Refining a nanobody against a bacterial ester cyclase

The target is a bacterial ester cyclase: MTNKEIVTQFFMDGYVHLNFNNLLNIIAEDYLDHSPCAARSNKECIDILKNTAANFSNMQIKICDLIEETDKVAVRVLFSCKHTGVIFNIPATNKNIQFEALEIFRISNGKIVESWGYWPDMSIKEQVMS

The starting nanobody, numbered sequentially along its chain, is: QVQLQESGGGTVQPGGSLKLSCSAAPESFSSLDTVGWFRQAPGQEREFVAGILAFINLTYYADSVKGRFTISRDNAMNAVYLQMNSVKAEDTAVYYCAATFERERPDREGLYDYWGQGTQVTVSS

Folding the sequences together gives this model.
């Protein structure tokens, strides 16, 4: 798999198909996530993804930009989903929400080893509270 | 400013259970994204125990307490709890509640804006 295909598969298996066992093959065991949730292993990353799936339903993604330079892939991804669990201490509202995220992944030996990412927390809060 | 207050400390036998509580004022825990429990034994550095994020109710545990301790948040009671089960002698420490408004991984001491005064837990036979 190319580095771009690995990153694409991360989003498809992690958010859309919820095929978490496949993610163990593409995320390094010592994976380091520099985002606020800050996973320190592939297993912690999968736990975060499982918790995400428990709070949102009908998750769809669109990869808007996918840019590779050396060992890094930058992605701009559009998420569309329904708010069905507790997020930011706000009970399920069943509202449909949409937001973009920007993430950078470093790939080594065919696996994701590091990432930097940010979700637009204020935009998400506004949509669920509106 | 937010003031945090721990309660529920005391003496417990090895293998026993204890529940610690943390309260916040004048703010409520519904507005605090990240809450953590830390502990410090005499002569030791303060260490992370457990944390909870408001984002997706994500919980984190130090390896030494995983499977034995449970962190939870009760917004109706305006409290965060640390349920300590199967306690061991090495769990003897002063336990501190800490909180911040920002979504952060909870095991980094330097990220917390507010700290409680601590509550003593002593595990003895």
């Amino acid at each position: 798999m190319t580095n771009k295909e690995i990153v694409t598969q991360f989003f498809m298996d992690g958010y859309v198909h919820l095929n978490f066992n496949n993610l163990l093959n593409i995320i390094a065991e010592d994976y380091l996530d520099h985002s606020p949730c800050a996973a320190r292993s592939n297993k912690e990353c999968i736990d975060i993804l499982k918790n995400t799936a428990a709070n949102f339903s009908n998750m769809q993604i669109k990869i808007c930009d996918l840019i590779e330079e050396t060992d890094k892939v930058a992605v701009r991804v559009l998420f569309s989903c329904k708010h069905t669990g507790v997020i930011f201490n706000i009970p399920a509202t069943n509202k449909n929400i949409q937001f973009e995220a920007l993430e950078i992944f470093r790939i080594s030996n065919g696996k994701i080893v590091e990432s930097w990412g940010y979700w637009p927390d204020m935009s998400i809060k506004e949509q669920v509270m509106s | 400013q937010v003031q945090l207050q721990e309660s529920g400390g005391g003496t417990v036998q090895p293998g026993g259970s204890l529940k610690l509580s943390c309260s916040a004022a004048p703010e409520s825990f519904s507005s605090l994204d990240t809450v953590g429990w830390f502990r410090q034994a005499p002569g030791q550095e303060r260490e992370f125990v457990a944390g909870i994020l408001a984002f997706i109710n994500l919980t984190y545990y130090a390896d030494s307490v995983k499977g034995r301790f449970t962190i939870s948040r009760d917004n109706a009671m305006n409290a965060v709890y640390l349920q300590m089960n199967s306690v061991k002698a090495e769990d003897t420490a002063v336990y501190y509640c800490a909180a911040t408004f920002e979504r952060e991984r909870p095991d980094r001491e330097g990220l917390y804006d507010y700290w409680g005064q601590g509550t003593q837990v002593t595990v003895s036979s």

All structures and effects on binding described here are computed predictions, not measurements.

What happens when D33L puts a leucine in place of an aspartate in the binder's CDR1?

Prediction: Computed binding goes down. The aspartate only grazes target F88, whereas leucine packs against its ring, but binder R103 loses its packing against target P36. A new hydrophobic contact can apparently come at a cost elsewhere in the interface. The starting design remains the current lead.

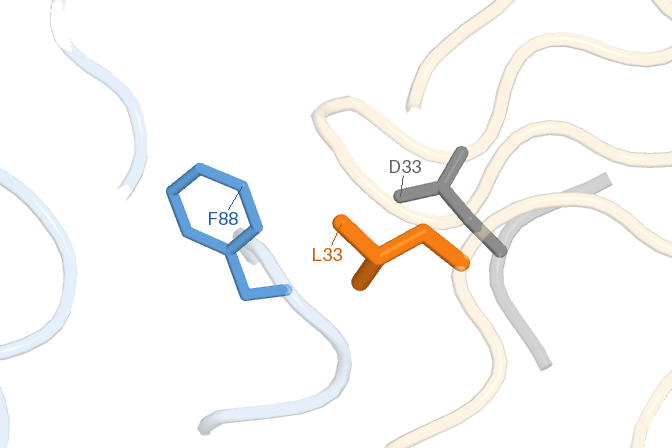
Binder D33L beside target F88, with the old side chain in gray, the new one in orange and the target in blue. The close-ups each come from a single predicted structure, whose polar contacts are dashed; the text goes by what most predictions agree on, which may be fewer bonds.

How does the binder fare with I56N, a polar replacement in CDR2?

Prediction: This variant is predicted to bind worse and is set aside. Isoleucine rests against N51, T52 and N55 on a target helix, while the asparagine variant cannot be placed reliably on the target. Although those target residues are polar, their carbon atoms probably offer a surface that suits a nonpolar neighbor.

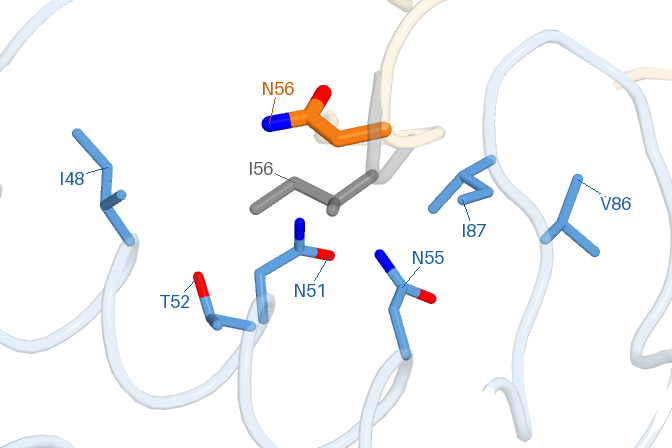
Binder I56N with target I48, N51, T52, N55, V86 and I87.

What does R108K, an exchange of positive side chains in CDR3, do?

Prediction: The replacement is predicted to be tolerated, with binding about the same. Arginine is only just in reach of target R40, and lysine puts its charge near that same residue. Like charges repel, but this pairing seems to matter little. The current lead keeps R108.

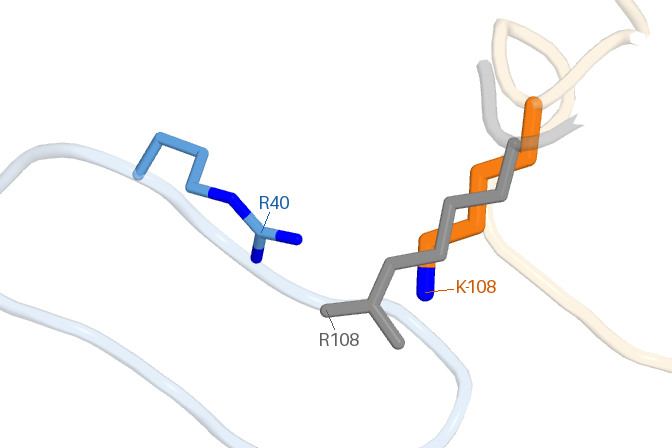
Binder R108K near target R40.

What follows from combining F55D and Y60I in CDR2 with R103M in CDR3?

Prediction: Predicted affinity is far lower. In the current lead, F55 packs against target F88 and W119 and shares a backbone hydrogen bond with F88. Binder Y60 hydrogen bonds to the backbone of target C37, and binder R103 lies against target P36 while forming a salt bridge with target D121. The variant gives up an aromatic ring, a hydrogen-bonding side chain and a positive charge at these sites, and no convincing complex emerges. The loss cannot be pinned on one replacement, and none is kept.

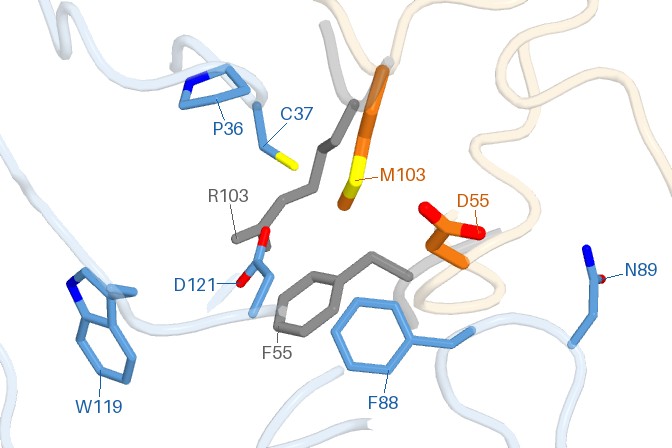
Binder F55D and R103M with target P36, C37, F88, N89, W119 and D121.

How do the neighboring CDR2 replacements F55L and I56T affect binding?

Prediction: Together they are predicted to weaken binding greatly, and both are dropped. With no dependable bound arrangement, the explanation must come from the old contacts. Leucine is hydrophobic but lacks the flat ring that meets target F88 and W119. Threonine branches like isoleucine but brings a smaller, more polar surface to the target helix around N51. Either change could contribute.

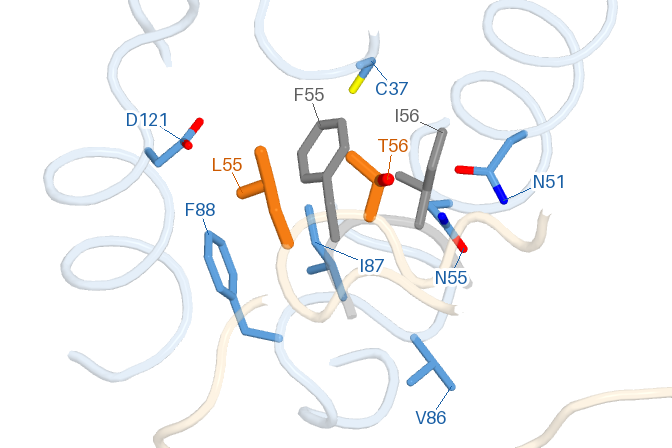
Binder I56T and F55L with target C37, N51, N55, V86, I87, F88 and D121.

What if valine enters both CDR1 and CDR2, through D33V and Y60V?

Prediction: Computed binding drops steeply, and the binder's position becomes uncertain. Binder D33 has only a marginal contact with target F88, though it might help shape its own loop. At binder position 60, a valine side chain cannot supply tyrosine's hydrogen bond to the backbone of target C37. The two effects are not separated, and the starting design stays in place.

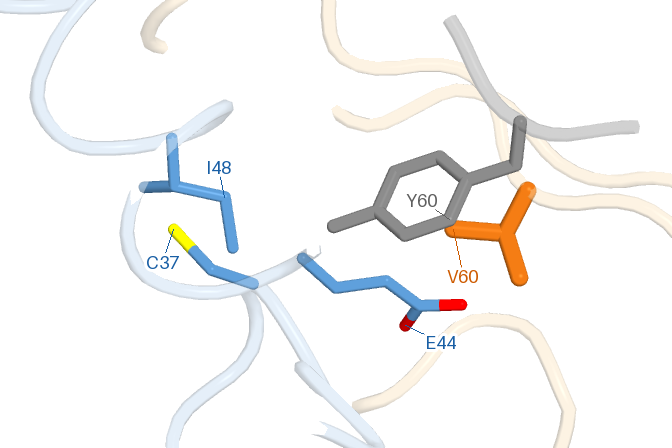
Binder Y60V with target C37, E44 and I48.

What is the effect of Y60R in CDR2 together with F101D in CDR3?

Prediction: This variant is predicted to bind better. Arginine, a long hydrogen bond donor, preserves the bond to the backbone of target C37, and its charge may suit nearby target E44. Binder position 101 has no lasting contact with the target before or after.

The surrounding interface also shifts. Binder L32 gains a backbone hydrogen bond to target N89, binder L53 settles against target P36, and framework residue K66 forms a salt bridge with target E44. Meanwhile, binder R105 gives up hydrogen bonds to the backbone of target P36 and A38, along with its packing against target R40. The credit belongs to the pair of replacements, and both enter the current lead.

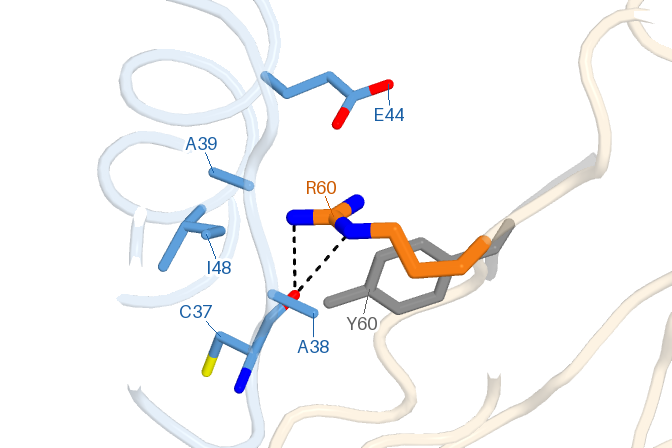
Binder Y60R with target C37, A38, A39, E44 and I48.

How does this lead respond to F55I alone in CDR2?

Prediction: The replacement is predicted to be severely damaging. Phenylalanine lies against target F88 and W119, while the isoleucine variant has no well-defined place on the target. This single change suggests that being hydrophobic is not enough here: the two aromatic target residues probably favor the reach and broad face of another ring. The binder keeps F55.

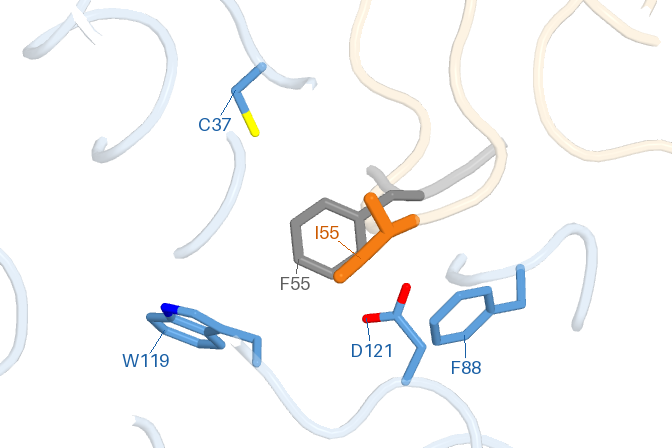
Binder F55I with target C37, F88, W119 and D121.

What comes of pairing L53Y with I56L in CDR2?

Prediction: Predicted affinity is lower. Tyrosine keeps leucine's contact with target P36, hydrogen bonds to that residue's backbone and reaches target C37. Binder L56 adds target T52 to the N51 and N55 contacts of isoleucine, and binder L58 also meets target N51. However, binder L32 loses its hydrogen bond to target N89, and binder R105 loses those it makes in the current lead to the backbone of target D33 and S35. These losses may outweigh the added packing, and the pair is not adopted.

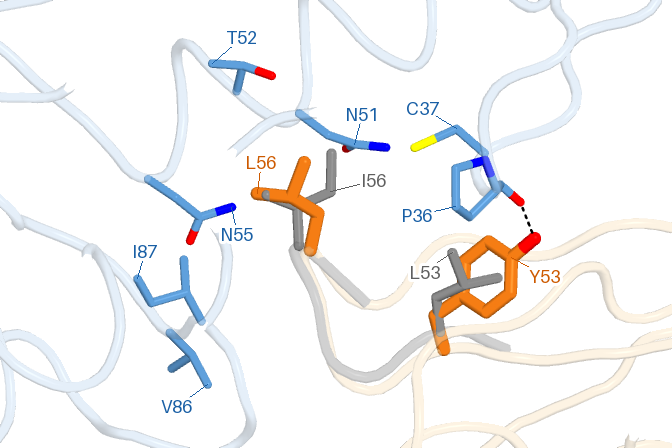
Binder I56L and L53Y with target P36, C37, N51, T52, N55, V86 and I87.

What about L53W in CDR2 with E104L in CDR3?

Prediction: The variant is predicted to bind far worse and is discarded. Tryptophan packs against target C37 instead of P36, while binder position 104 only skims target P36 with either side chain. Binder L32 and R105 lose the same hydrogen bonds as in the previous variant. A bulky ring at position 53 may nudge the binder out of alignment, although neither variant tests that change alone.

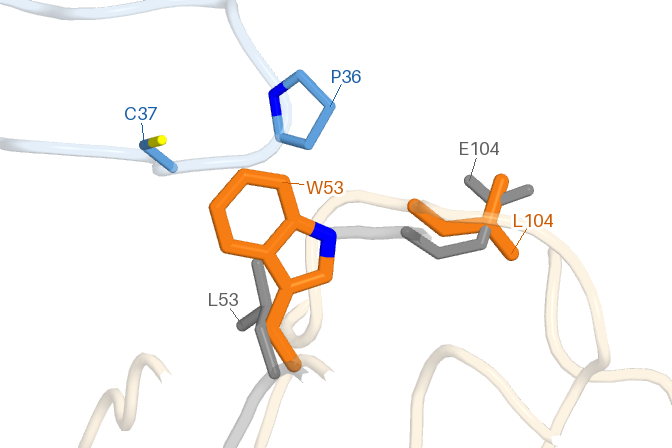
Binder L53W and E104L with target P36 and C37.

How does binding change with one replacement in each CDR, namely S31G, I56L and R103K?

Prediction: Computed binding goes up. Neither serine nor glycine at binder position 31 holds a contact with the target. Binder L56 again covers target T52 as well as N51 and N55. Binder K103 retains the contact with target P36 and the salt bridge with target D121, and now also packs against D121. Elsewhere, binder F55 reaches target C37 and binder L58 reaches target N51, though binder K66 comes near the like charge of target R40.

All three replacements join the current lead, with their individual shares unknown. Since I56L appears here too, the earlier decline with L53Y and I56L more plausibly comes from the tyrosine or from that particular pairing.

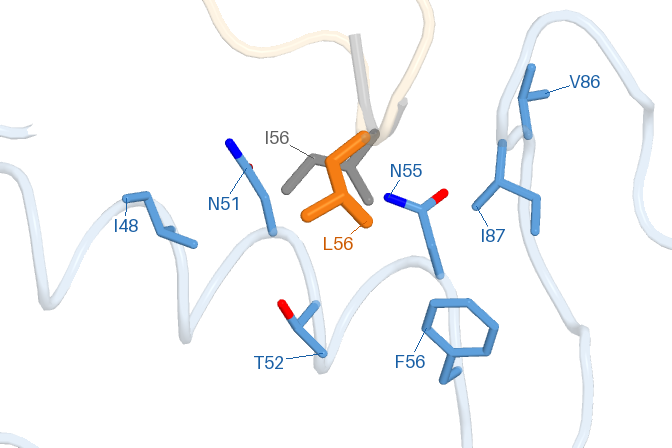
Binder I56L with target I48, N51, T52, N55, F56, V86 and I87.

What does shortening a CDR3 side chain with L111A do?

Prediction: The replacement is predicted to be advantageous, and it is carried forward. Neither leucine nor alanine makes a consistent contact with the target, yet binder L56 gains a backbone hydrogen bond to target N51, and binder R60 gains a hydrogen bond to the backbone of target E44. The smaller residue may let the loops settle differently, but the contacts do not show how.

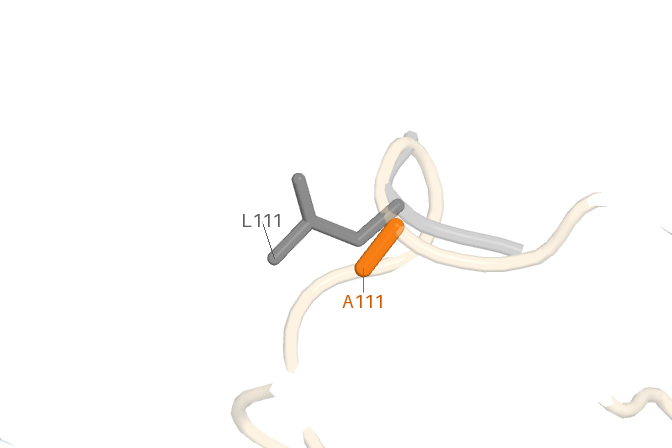
Binder L111A, with no target residue close enough to be drawn.

What happens when G110E places a negative charge next door in CDR3?

Prediction: Predicted affinity is essentially unchanged. Position 110 does not steadily engage the target as glycine or as glutamate, so the added charge probably has no partner there to attract or repel. The current lead retains glycine.

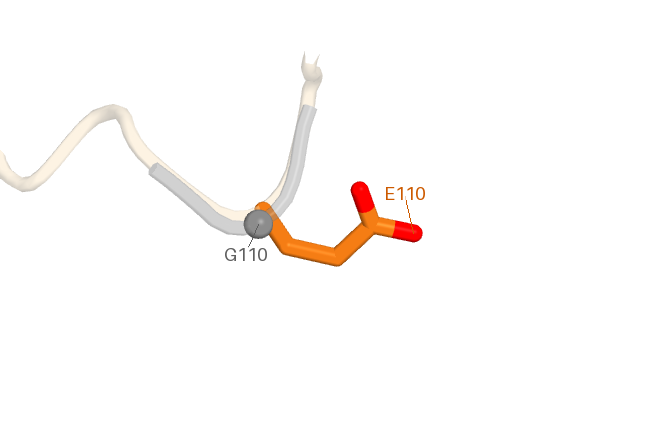
Binder G110E, with no target residue near enough to show.

How does a variant with D33V in CDR1, N57L in CDR2 and R105Q in CDR3 fare?

Prediction: The combination is predicted to weaken binding sharply, and it yields no trustworthy model of the complex. In the current lead, binder D33 merely brushes target F88, as binder N57 does target N51 and V86. Binder R105 is far more involved, hydrogen bonding to the backbone of target D33, H34 and S35 and packing against target P36 and A38. Glutamine is shorter, neutral and has fewer donors, so it is a plausible cause, but the other replacements may contribute. None is kept.

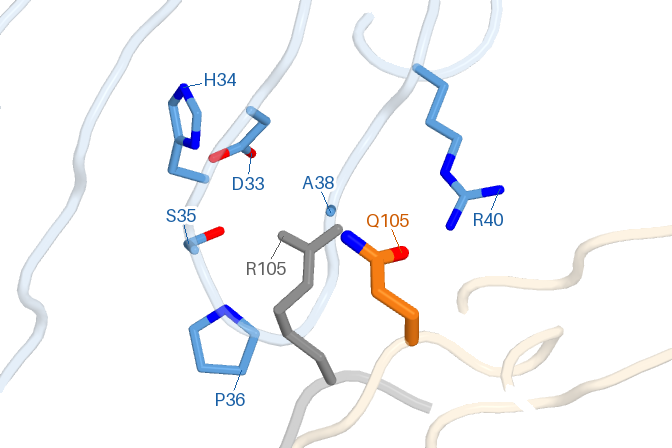
Binder R105Q with target D33, H34, S35, P36, A38 and R40.

What is the result of N57E on its own in CDR2?

Prediction: This variant is predicted to bind worse. Glutamate packs against target V86, which asparagine hardly reaches, but the hydrogen bonds from binder L56 to target N51 and from binder R60 to target E44 disappear. Binder K66 is no longer close to target R40, a relief that apparently does not compensate. A charged group may be a poor neighbor for the nonpolar valine. The binder keeps N57.

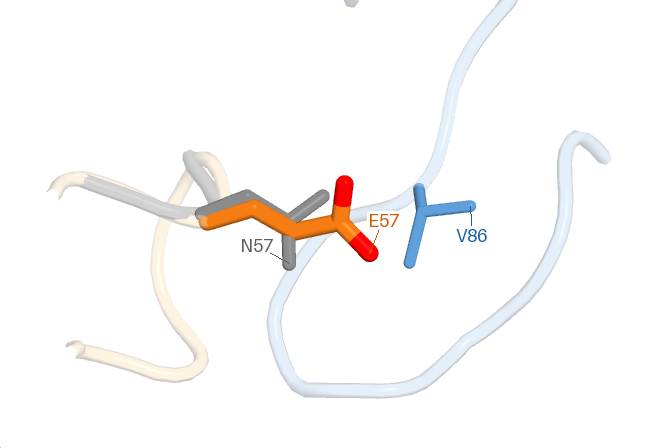
Binder N57E beside target V86.

What do F29R in CDR1 and L53Y and F55P in CDR2 do together?

Prediction: Computed binding falls a long way, and how the variant would sit on the target is unclear. In the current lead, F29 lightly touches target N89, L53 rests on target P36, and F55 packs against target C37, F88 and W119. Proline removes that aromatic ring and constrains the backbone. The result fits the other variants at positions 53 and 55, without isolating any one replacement. The current lead stands.

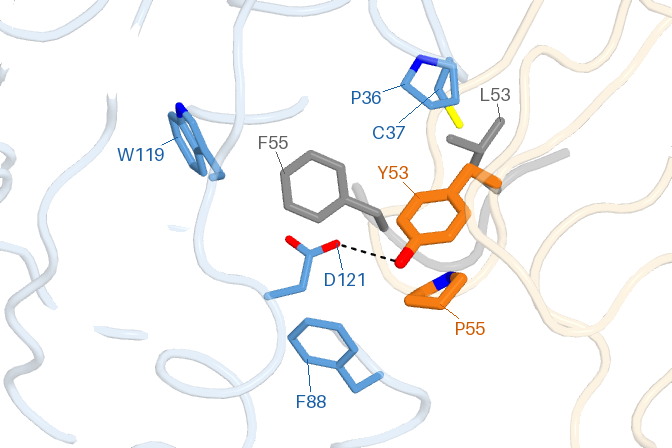
Binder F55P and L53Y with target P36, C37, F88, W119 and D121.

How does an aromatic side chain in CDR1, introduced by L32F, affect binding?

Prediction: The replacement is predicted to be tolerated, with no clear gain or loss, and is not carried forward. Both residues hydrogen bond to target N89 through their own backbone, which may explain why exchanging these side chains makes so little difference.

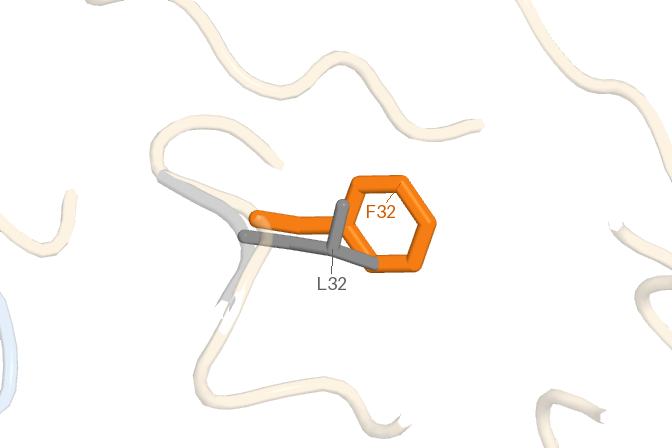
Binder L32F, with no target residue within drawing distance.

The best design overall carries S31G, I56L, Y60R, F101D, R103K and L111A. It is predicted to bind far better than the starting design, with moderate confidence in the modelled interface.

Its sequence is: QVQLQESGGGTVQPGGSLKLSCSAAPESFSGLDTVGWFRQAPGQEREFVAGILAFLNLTRYADSVKGRFTISRDNAMNAVYLQMNSVKAEDTAVYYCAATDEKERPDREGAYDYWGQGTQVTVSS

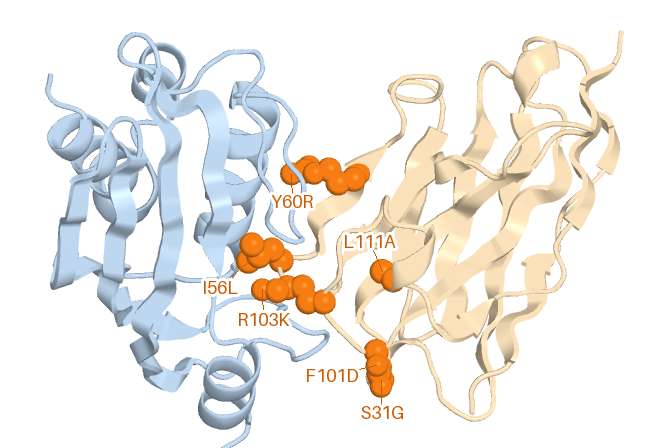
The whole final complex, with the target in pale blue, the binder in pale orange and the side chains that differ from the start as orange spheres.

Against this target, the predictions favor a largely hydrophobic CDR2 with closely fitting shapes. Binder A54 and an aromatic F55 meet target F88, with F55 also reaching target C37 and W119. Leucines at binder positions 53, 56 and 58 cover, respectively, target P36, the target stretch from N51 to F56, and target C37 and I48.

Around this core, they favor long, positive side chains: binder R60 for the backbone of target C37 and E44, K103 for target D121, and R105 for the target backbone from D33 to S35. The framework adds salt bridges from D63 to target R40 and from K66 to target E44. Target N89 is held by binder R73 and N75 and by the backbone of binder S30 and L32. Away from the contact surface, alanine is preferred to leucine at binder position 111.

The predictions argue against giving up the ring at binder position 55, making 56 polar or placing glutamate at 57. With less certainty, because these changes appear only in combinations, they also disfavor large aromatics at 53, short nonpolar residues at 60 and loss of the positive charge at 103 or 105. Extra packing at one position tends to be a poor trade when established contacts elsewhere are lost with it.